Designing a minibinder against PAI 1

The target is protease synthase and sporulation negative regulatory protein PAI 1 from Pseudoalteromonas, or possibly one domain of it. Its binding site combines an exposed strand, a neighbouring loop and a patch of aromatic and charged residues.

Target sequence: MPNATIRPAVPSDALKLAALSIQVWLDTYAVQGLRQEYAEYALSTFTETYFISLLQQEEISIYIATHQGAIQGYIQANRHSRYHQQDLGFEVERLYVLGRFQGCGIGRRLLSHMVDKLGERYWLYTWVENESNRFYEKLGLALIGKHRFQFHQWEIENNVYHAQGISHTAL

Starting binder, 70 residues: NEDREELERILEELLEEALKFFEETGVDIVPIRLYRRLNGRIYMVDVFIYRDGDGYVVETSIEEVDYYFR

Modelled complex:
């Protein structure tokens, strides 16, 4: 399977990151078809300018999986995110892999690379109906809570997963 | 007022949920967070439980925020 390499994103990647994010975001949420609100959110949020701005933020780290200039996926982490003043490690804000390349280990490689760079403690949340729940469960992350927000008239429920780095083993 | 009463009801429900989850799963940390829009304002209702020695700590908050969907 593909000989992708992982490297830091640079500003010249921003347009490709935007396009990839639109595909992955819509594939995740538009399960019953494309609603107007989803189209508006995706097209207004995932822009070249948005990703250029993210790349300038000190707390944000973005790594891409690429093969001969073609981006297959990326991971976006935030080192400064806190939950109620608690430091749970870095937050994985996005782990997006193009649909054609899902199931090929790219997500795990991106996550392992970020762990090598930022440490073994991290957290994330993902929609309860997202197929990614199985991915995080297979990686052994603990389901620790819920994160709910309102998107127009819909309440979006997310599972919160945590990687502690050290197993809570009885002694 | 009615907004405060609703937010306190939500907090009580989240706390009950978080305590049940904490007891049933045995995890060391339980975060439950809900954003609710009331009368044009967005509120973050937050419950965080963590293990501390042979007991646990519950932290709760209700804050008005400008939330952005990611």
């Amino acid at each position: 399977m593909p000989n992708a390499t992982i490297r830091p994103a640079v500003p010249s990647d921003a347009l490709k990151l935007a396009a990839l994010s639109i595909q992955v975001w819509l594939d995740t949420y538009a399960v019953q078809g494309l609603r107007q609100e989803y189209a508006e959110y995706a097209l207004s949020t995932f822009t070249e300018t948005y990703f250029i701005s993210l790349l300038q933020q000190e707390e944000i780290s973005i790594y891409i999986a690429t093969h001969q200039g073609a981006i297959q996926g990326y991971i976006q982490a935030n080192r400064h995110s806190r939950y109620h003043q608690q430091d749970l490690g870095f937050e994985v804000e996005r782990l997006y892999v193009l649909g054609r390349f899902q199931g090929c280990g790219i997500g795990r490689r991106l996550l392992s690379h970020m762990v090598d760079k930022l440490g073994e403690r991290y957290w994330l949340y993902t929609w309860v109906e997202n197929e990614s729940n199985r991915f995080y469960e297979k990686l052994g992350l603990a389901l620790i809570g819920k994160h709910r927000f309102q998107f127009h008239q819909w309440e979006i429920e997310n599972n919160v997963y945590h990687a502690q780095g050290i197993s809570h083993t009885a002694l | 007022n009615e907004d405060r009463e609703e937010l306190e009801r939500i907090l009580e429900e989240l706390l009950e949920e978080a305590l049940k989850f904490f007891e049933e799963t045995g995890v060391d940390i339980v975060p439950i967070r809900l954003y609710r829009r009331l009368n044009g304002r967005i509120y973050m209702v937050d419950v965080f439980i963590y293990r501390d020695g042979d007991g646990y700590v519950v932290e709760t908050s209700i804050e008005e925020v400008d939330y952005y969907f990611r």

At the start, the binder's first strand pairs with target residues K146 to R148, its second and third strands meet the loop around Y83 and H84, and its tail reaches W25, Y41 and E93. All structures and outcomes here are a model's predictions, plausible but untested by experiment.

Each mutant is made from the baseline, the best design so far, and compared with it. Numbered positions belong to the binder, while names such as Y83 belong to the target.

1. What does R to I at position 37 do? The arginine, on the first strand, hydrogen bonds to Q150 through its backbone. Predicted affinity is much higher, and this mutant becomes the baseline. Isoleucine keeps the bond and also rests against Q150. Its branched side chain suits a strand, which may steady the pairing.

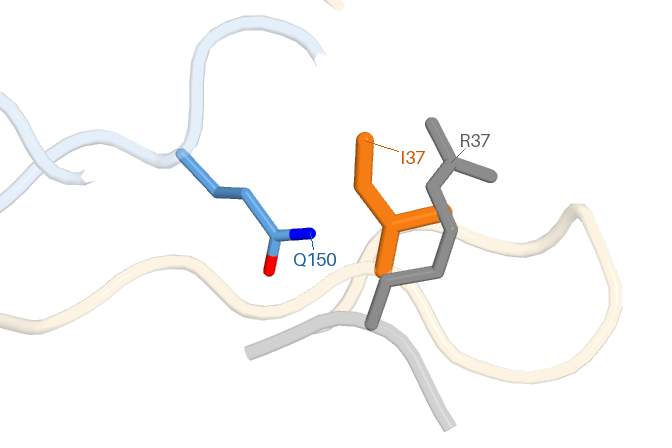
R to I at position 37 beside Q150, with the old side chain gray, the new one orange and the target blue. Dashes in these pictures mark polar contacts in a single prediction; only those that persist from model to model count as bonds in the text.

2. What follows from P to V at position 31 with Y to D at position 35? Proline contacts Y83, I144, G145 and V160, tyrosine touches F149, and both pair with the target strand. Computed binding goes up, and both mutations are kept. Valine adds a backbone hydrogen bond to I144, plausibly using the amide hydrogen that proline lacks, while aspartate bonds to H147. Either could be responsible.

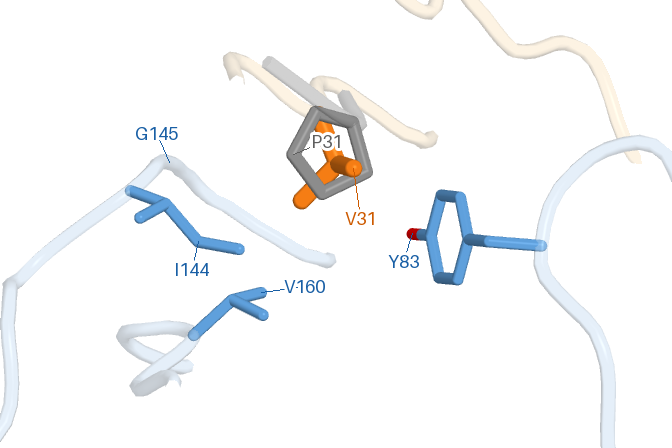
P to V at position 31, with Y83, I144, G145 and V160.

3. How do I to V at position 29 and Y to A at position 68 fare? Isoleucine leans on L88, while the tail tyrosine only grazes Y125 and F149. Predicted binding is essentially unchanged, so the baseline stays. Both smaller residues make only faint contacts, suggesting that neither larger side chain contributes much.

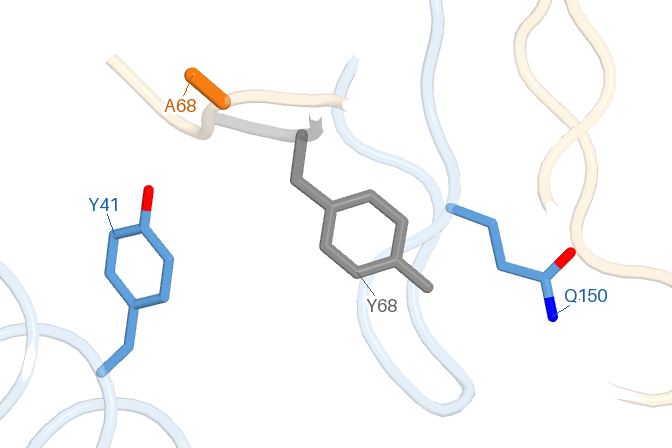
Y to A at position 68, with Y41 and Q150.

4. What if Y to A at position 68 comes with F to L at position 48? The tyrosine is marginal, but the second-strand phenylalanine lies against Y83, H84, Q86 and L88. Predicted binding is improved, and both mutations carry forward. Leucine retains all those partners except L88, and alanine's backbone bonds to Y125. Less bulk may let the sheet and tail settle, though the two effects cannot be separated.

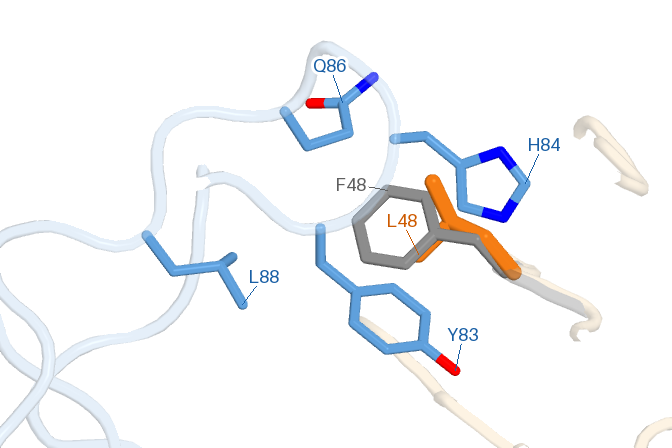
F to L at position 48, with Y83, H84, Q86 and L88.

5. What happens with D to Q at position 35? Aspartate hydrogen bonds to H147, touches F149 and pairs with the backbones of R148 and Q150. Computed binding goes down sharply. Glutamine loses the H147 and Q150 bonds, and positions 32 and 33 also lose contacts. A short, acidic side chain seems to fit beside the histidine better than a longer, neutral one.

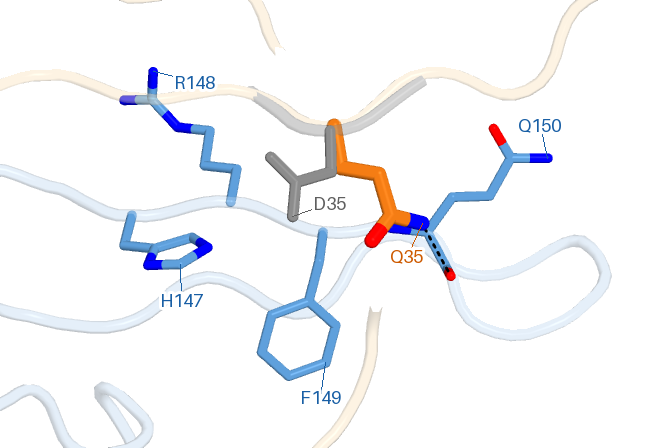
D to Q at position 35, with H147 through Q150.

6. What comes of D to V at position 3 with I to V at position 29? The helix aspartate has no lasting target contact, and isoleucine now touches L88 and I144. Predicted affinity is much lower. Position 29 moves to I166, while position 31 leaves I144 and V160 for H84. The strand appears to shift, but the contacts do not reveal which mutation causes this.

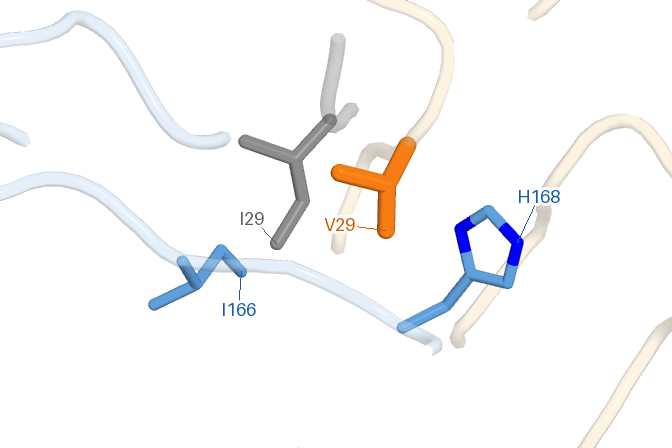
I to V at position 29, with I166 and H168 and the old binder laid onto the new pose.

7. How does the design respond to D to Y at position 35 and A to P at position 68? Aspartate bonds to H147, and alanine's backbone to Y125. Predicted binding is greatly reduced. Proline keeps the Y125 bond and reaches F149, whereas tyrosine gives up the bonds to H147 and Q150. The resemblance to mutant 5 points toward position 35, without clearing the proline.

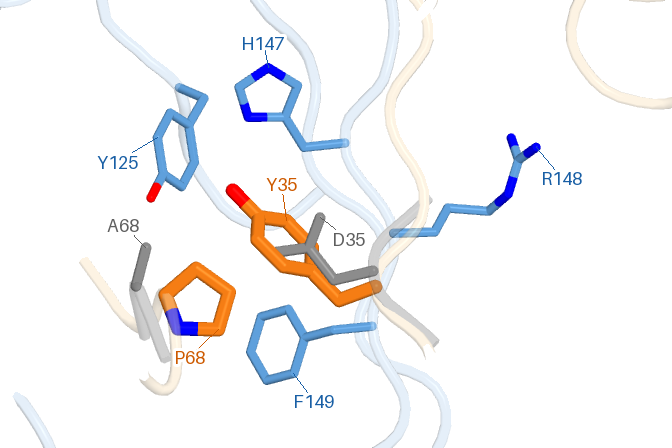
D to Y at position 35 and A to P at position 68, with Y125, H147, R148 and F149.

8. What about V to L at position 30 and V to S at position 31? The first valine skims I144, while the second nestles among Y83, I144 and V160. Computed binding goes down steeply. The binder cannot be placed reliably, so its new contacts are unknown. Putting a small polar serine into a hydrophobic patch is one plausible cause.

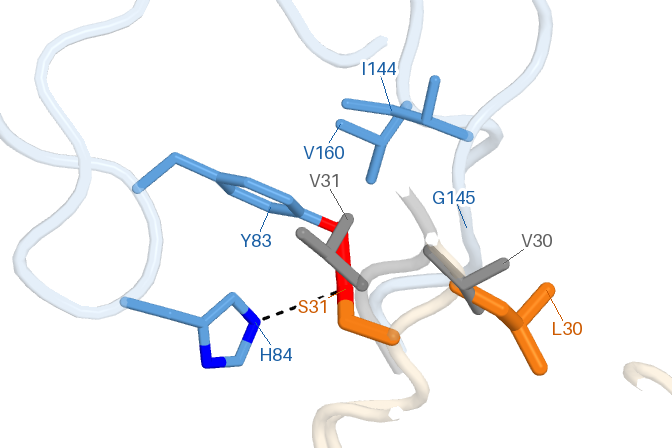
V to L at position 30 and V to S at position 31, with Y83, H84, I144, G145 and V160.

9. What does I to V at position 29 do alone? Isoleucine sits against L88 and I144. Predicted affinity is about the same, and the mutation is not kept. Valine reaches both partners, so the extra methyl group looks dispensable. The loss in mutant 6 therefore probably involves position 3, alone or in combination.

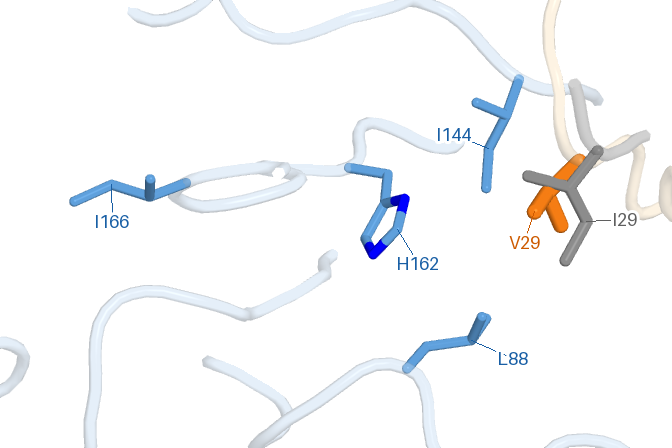
I to V at position 29, with L88, I144, H162 and I166.

10. Where do E to A at position 17 and I to F at position 29 lead? The helix glutamate forms a salt bridge with R148, and isoleucine contacts L88 and I144. This mutant's predicted affinity is far lower, with no dependable model of the complex. Alanine cannot form the salt bridge, and phenylalanine may crowd its neighbours. Either could explain the result.

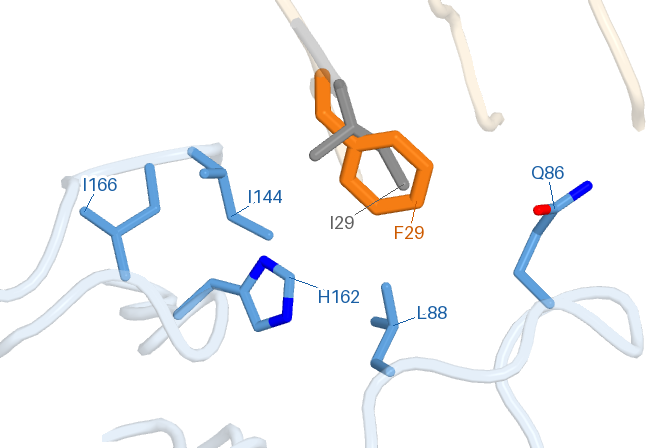
I to F at position 29, with Q86, L88, I144, H162 and I166.

11. What is the effect of I to Q at position 32 with Y to V at position 67? Isoleucine covers G145 and K146, while tyrosine touches F151 and bonds to the Q150 backbone. Predicted binding is reduced. Glutamine holds only K146, and valine trades the tyrosine's contacts for F149. Looser packing at either the strand or the tail may be to blame.

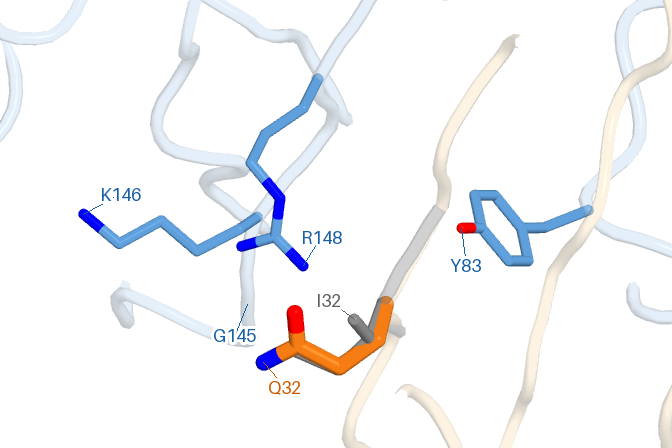
I to Q at position 32, with Y83, G145, K146 and R148.

12. How do V to A at position 30 and M to R at position 44 play out? Valine brushes I144, and the second-strand methionine has no consistent partner. Computed binding goes up, making this the baseline. Alanine still only brushes I144, and arginine just reaches H147. Farther off, the tail gains contacts with Y38 and Y41, but the local contacts do not explain the improvement.

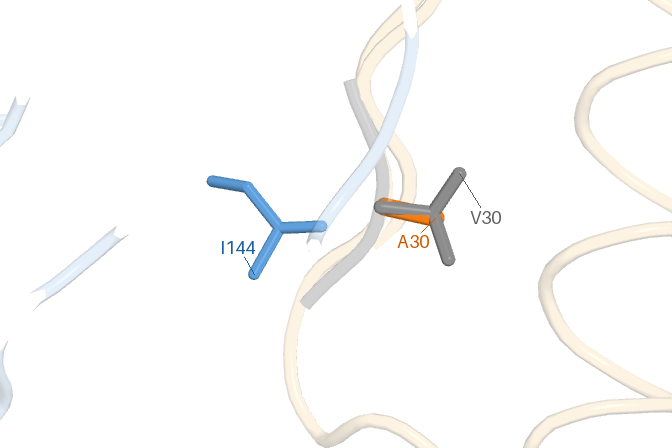
V to A at position 30, beside I144.

13. What results from F to H at position 21 and A to H at position 68? The helix phenylalanine lies on I144 and G145, and alanine's backbone bonds to Y125. Predicted affinity is lower. Position 21 now touches L143 and I144 and bonds to the L143 backbone, but the tail loses that Y125 bond and some aromatic packing. The new polar contact apparently cannot offset the other changes.

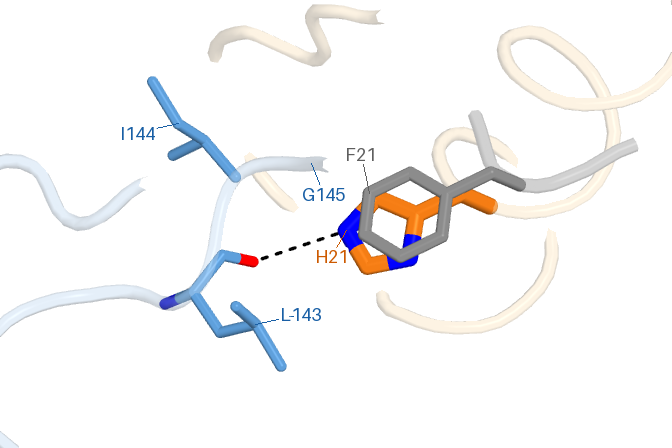
F to H at position 21, with L143, I144 and G145.

14. What do A to M at position 30 and R to D at position 33 bring? Alanine scarcely meets I144, while arginine stretches along Y83 and H147. Predicted binding is strongly reduced. Methionine makes little contact. Aspartate keeps the strand pairing and bonds to Y83 and H147, but position 35 loses its own H147 bond. The two nearby aspartates may repel each other or compete for the histidine.

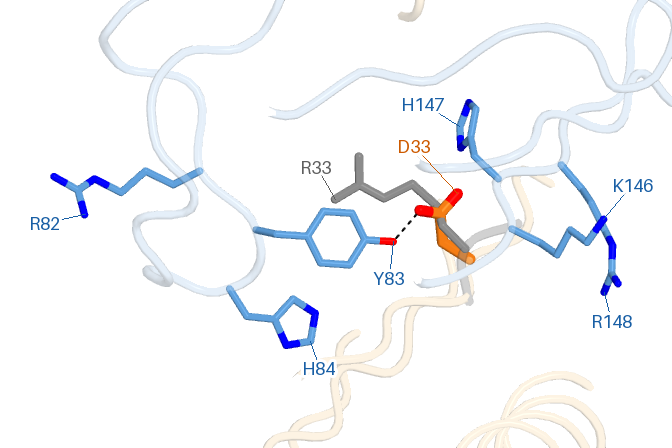
R to D at position 33, with R82 through H84 and K146 through R148.

15. What happens when D to K at position 35 joins S to N at position 61? Aspartate bonds to H147, and the third-strand serine to H84. Computed binding goes down a long way. Both bonds disappear, and position 37 lets go of Q150, although lysine preserves its own backbone pairing. The missing H147 bond, shared with mutants 5 and 7, is a likely contributor.

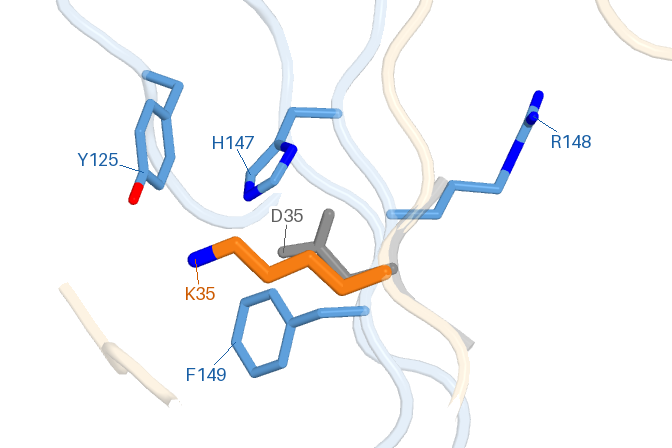
D to K at position 35, with Y125, H147, R148 and F149.

16. How does V to F at position 27 combine with S to L at position 61? The loop valine lightly touches L143, and serine bonds to H84. Predicted binding is about unchanged, and neither mutation is kept. Phenylalanine spreads over A142, L143 and I144, while leucine rests on H84. Either the serine's bond matters little or the added packing compensates for it.

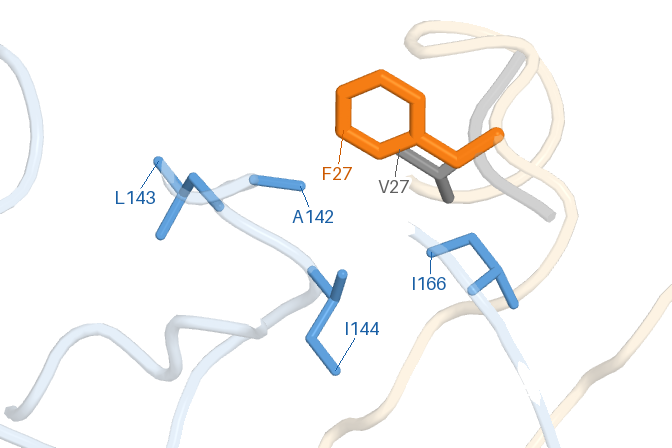
V to F at position 27, with A142, L143, I144 and I166.

17. What about R to K at position 44 and R to M at position 70? The first arginine grazes H147. The second forms salt bridges with E91 and E93 and hydrogen bonds with Y29, Y96 and Y125, despite sitting near the positive R94. Predicted affinity is much lower. Lysine finds no stable partner, and methionine manages only Y41 packing and a backbone bond to R94. Losing the terminal charge network is the likelier cause.

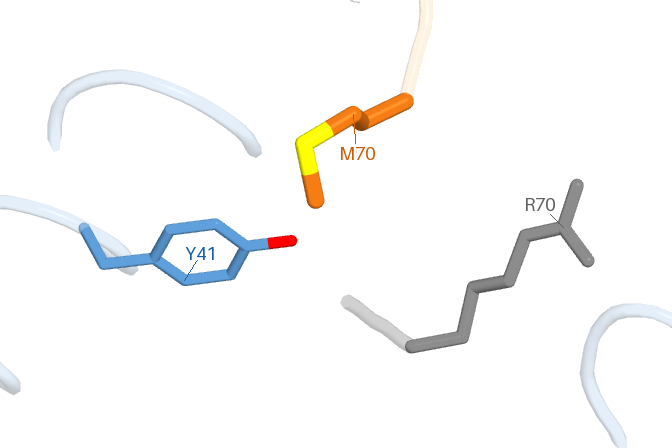
R to M at position 70, with Y41 and the old binder laid onto the new pose.

18. What follows from V to T at position 27 and D to H at position 46? Valine skims L143, and the second-strand aspartate rests on Y83. Computed binding stays about level, so the baseline stands. Threonine just reaches I144, and histidine lies against H84 instead of Y83, possibly an even exchange.

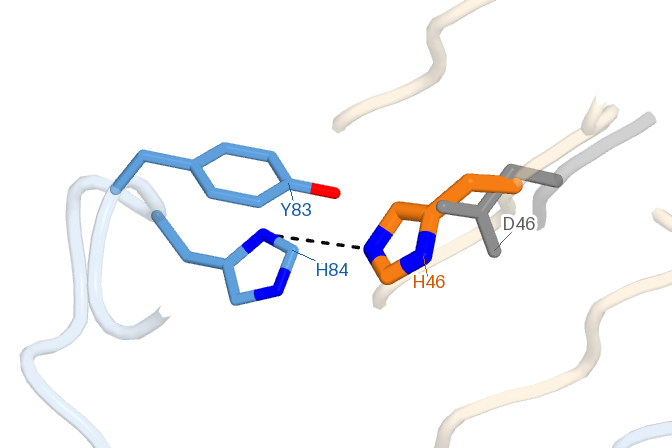
D to H at position 46, with Y83 and H84.

The best design overall is mutant 12, with much higher predicted affinity than the start and a confidently modelled interface. It carries V to A at position 30, P to V at 31, Y to D at 35, R to I at 37, M to R at 44, F to L at 48 and Y to A at 68.

Final sequence: NEDREELERILEELLEEALKFFEETGVDIAVIRLDRILNGRIYRVDVLIYRDGDGYVVETSIEEVDYAFR

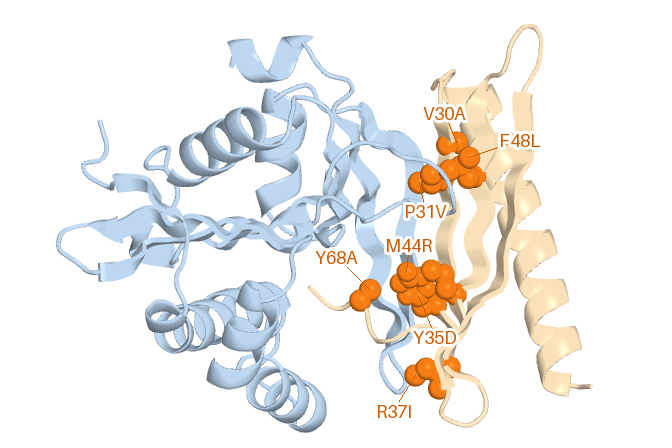
The final complex, with the target pale blue, the binder pale orange and side chains that differ from the start as orange spheres.

The predictions favor a binder strand paired with the target from I144 to Q150. Along it, they favor hydrophobic valine at position 31, isoleucine at 32, arginine at 33, aspartate at 35 to bond with H147, and isoleucine at 37 against Q150. Single mutations support the choices at 35 and 37, while the others rest on paired changes.

Around that strand, the favored design has glutamate at position 17 for R148, phenylalanine at 21 for I144, isoleucine or valine at 29, and leucine at 48 against the target loop. Its tail places aromatic rings at 67 and 69 in the patch around Y41 and F151, a small residue at 68, and arginine at 70 beside E91 and E93. Position 69 is never varied, so its role is inferred from contacts alone.

The predictions argue against replacing the aspartate at position 35 with glutamine, tyrosine or lysine. Less certainly, they disfavor polar residues at 21, 31 and 32, an acid at 33, a bulky ring at 29, valine at 3 or 67, and removing the side-chain charge at 17 or 70.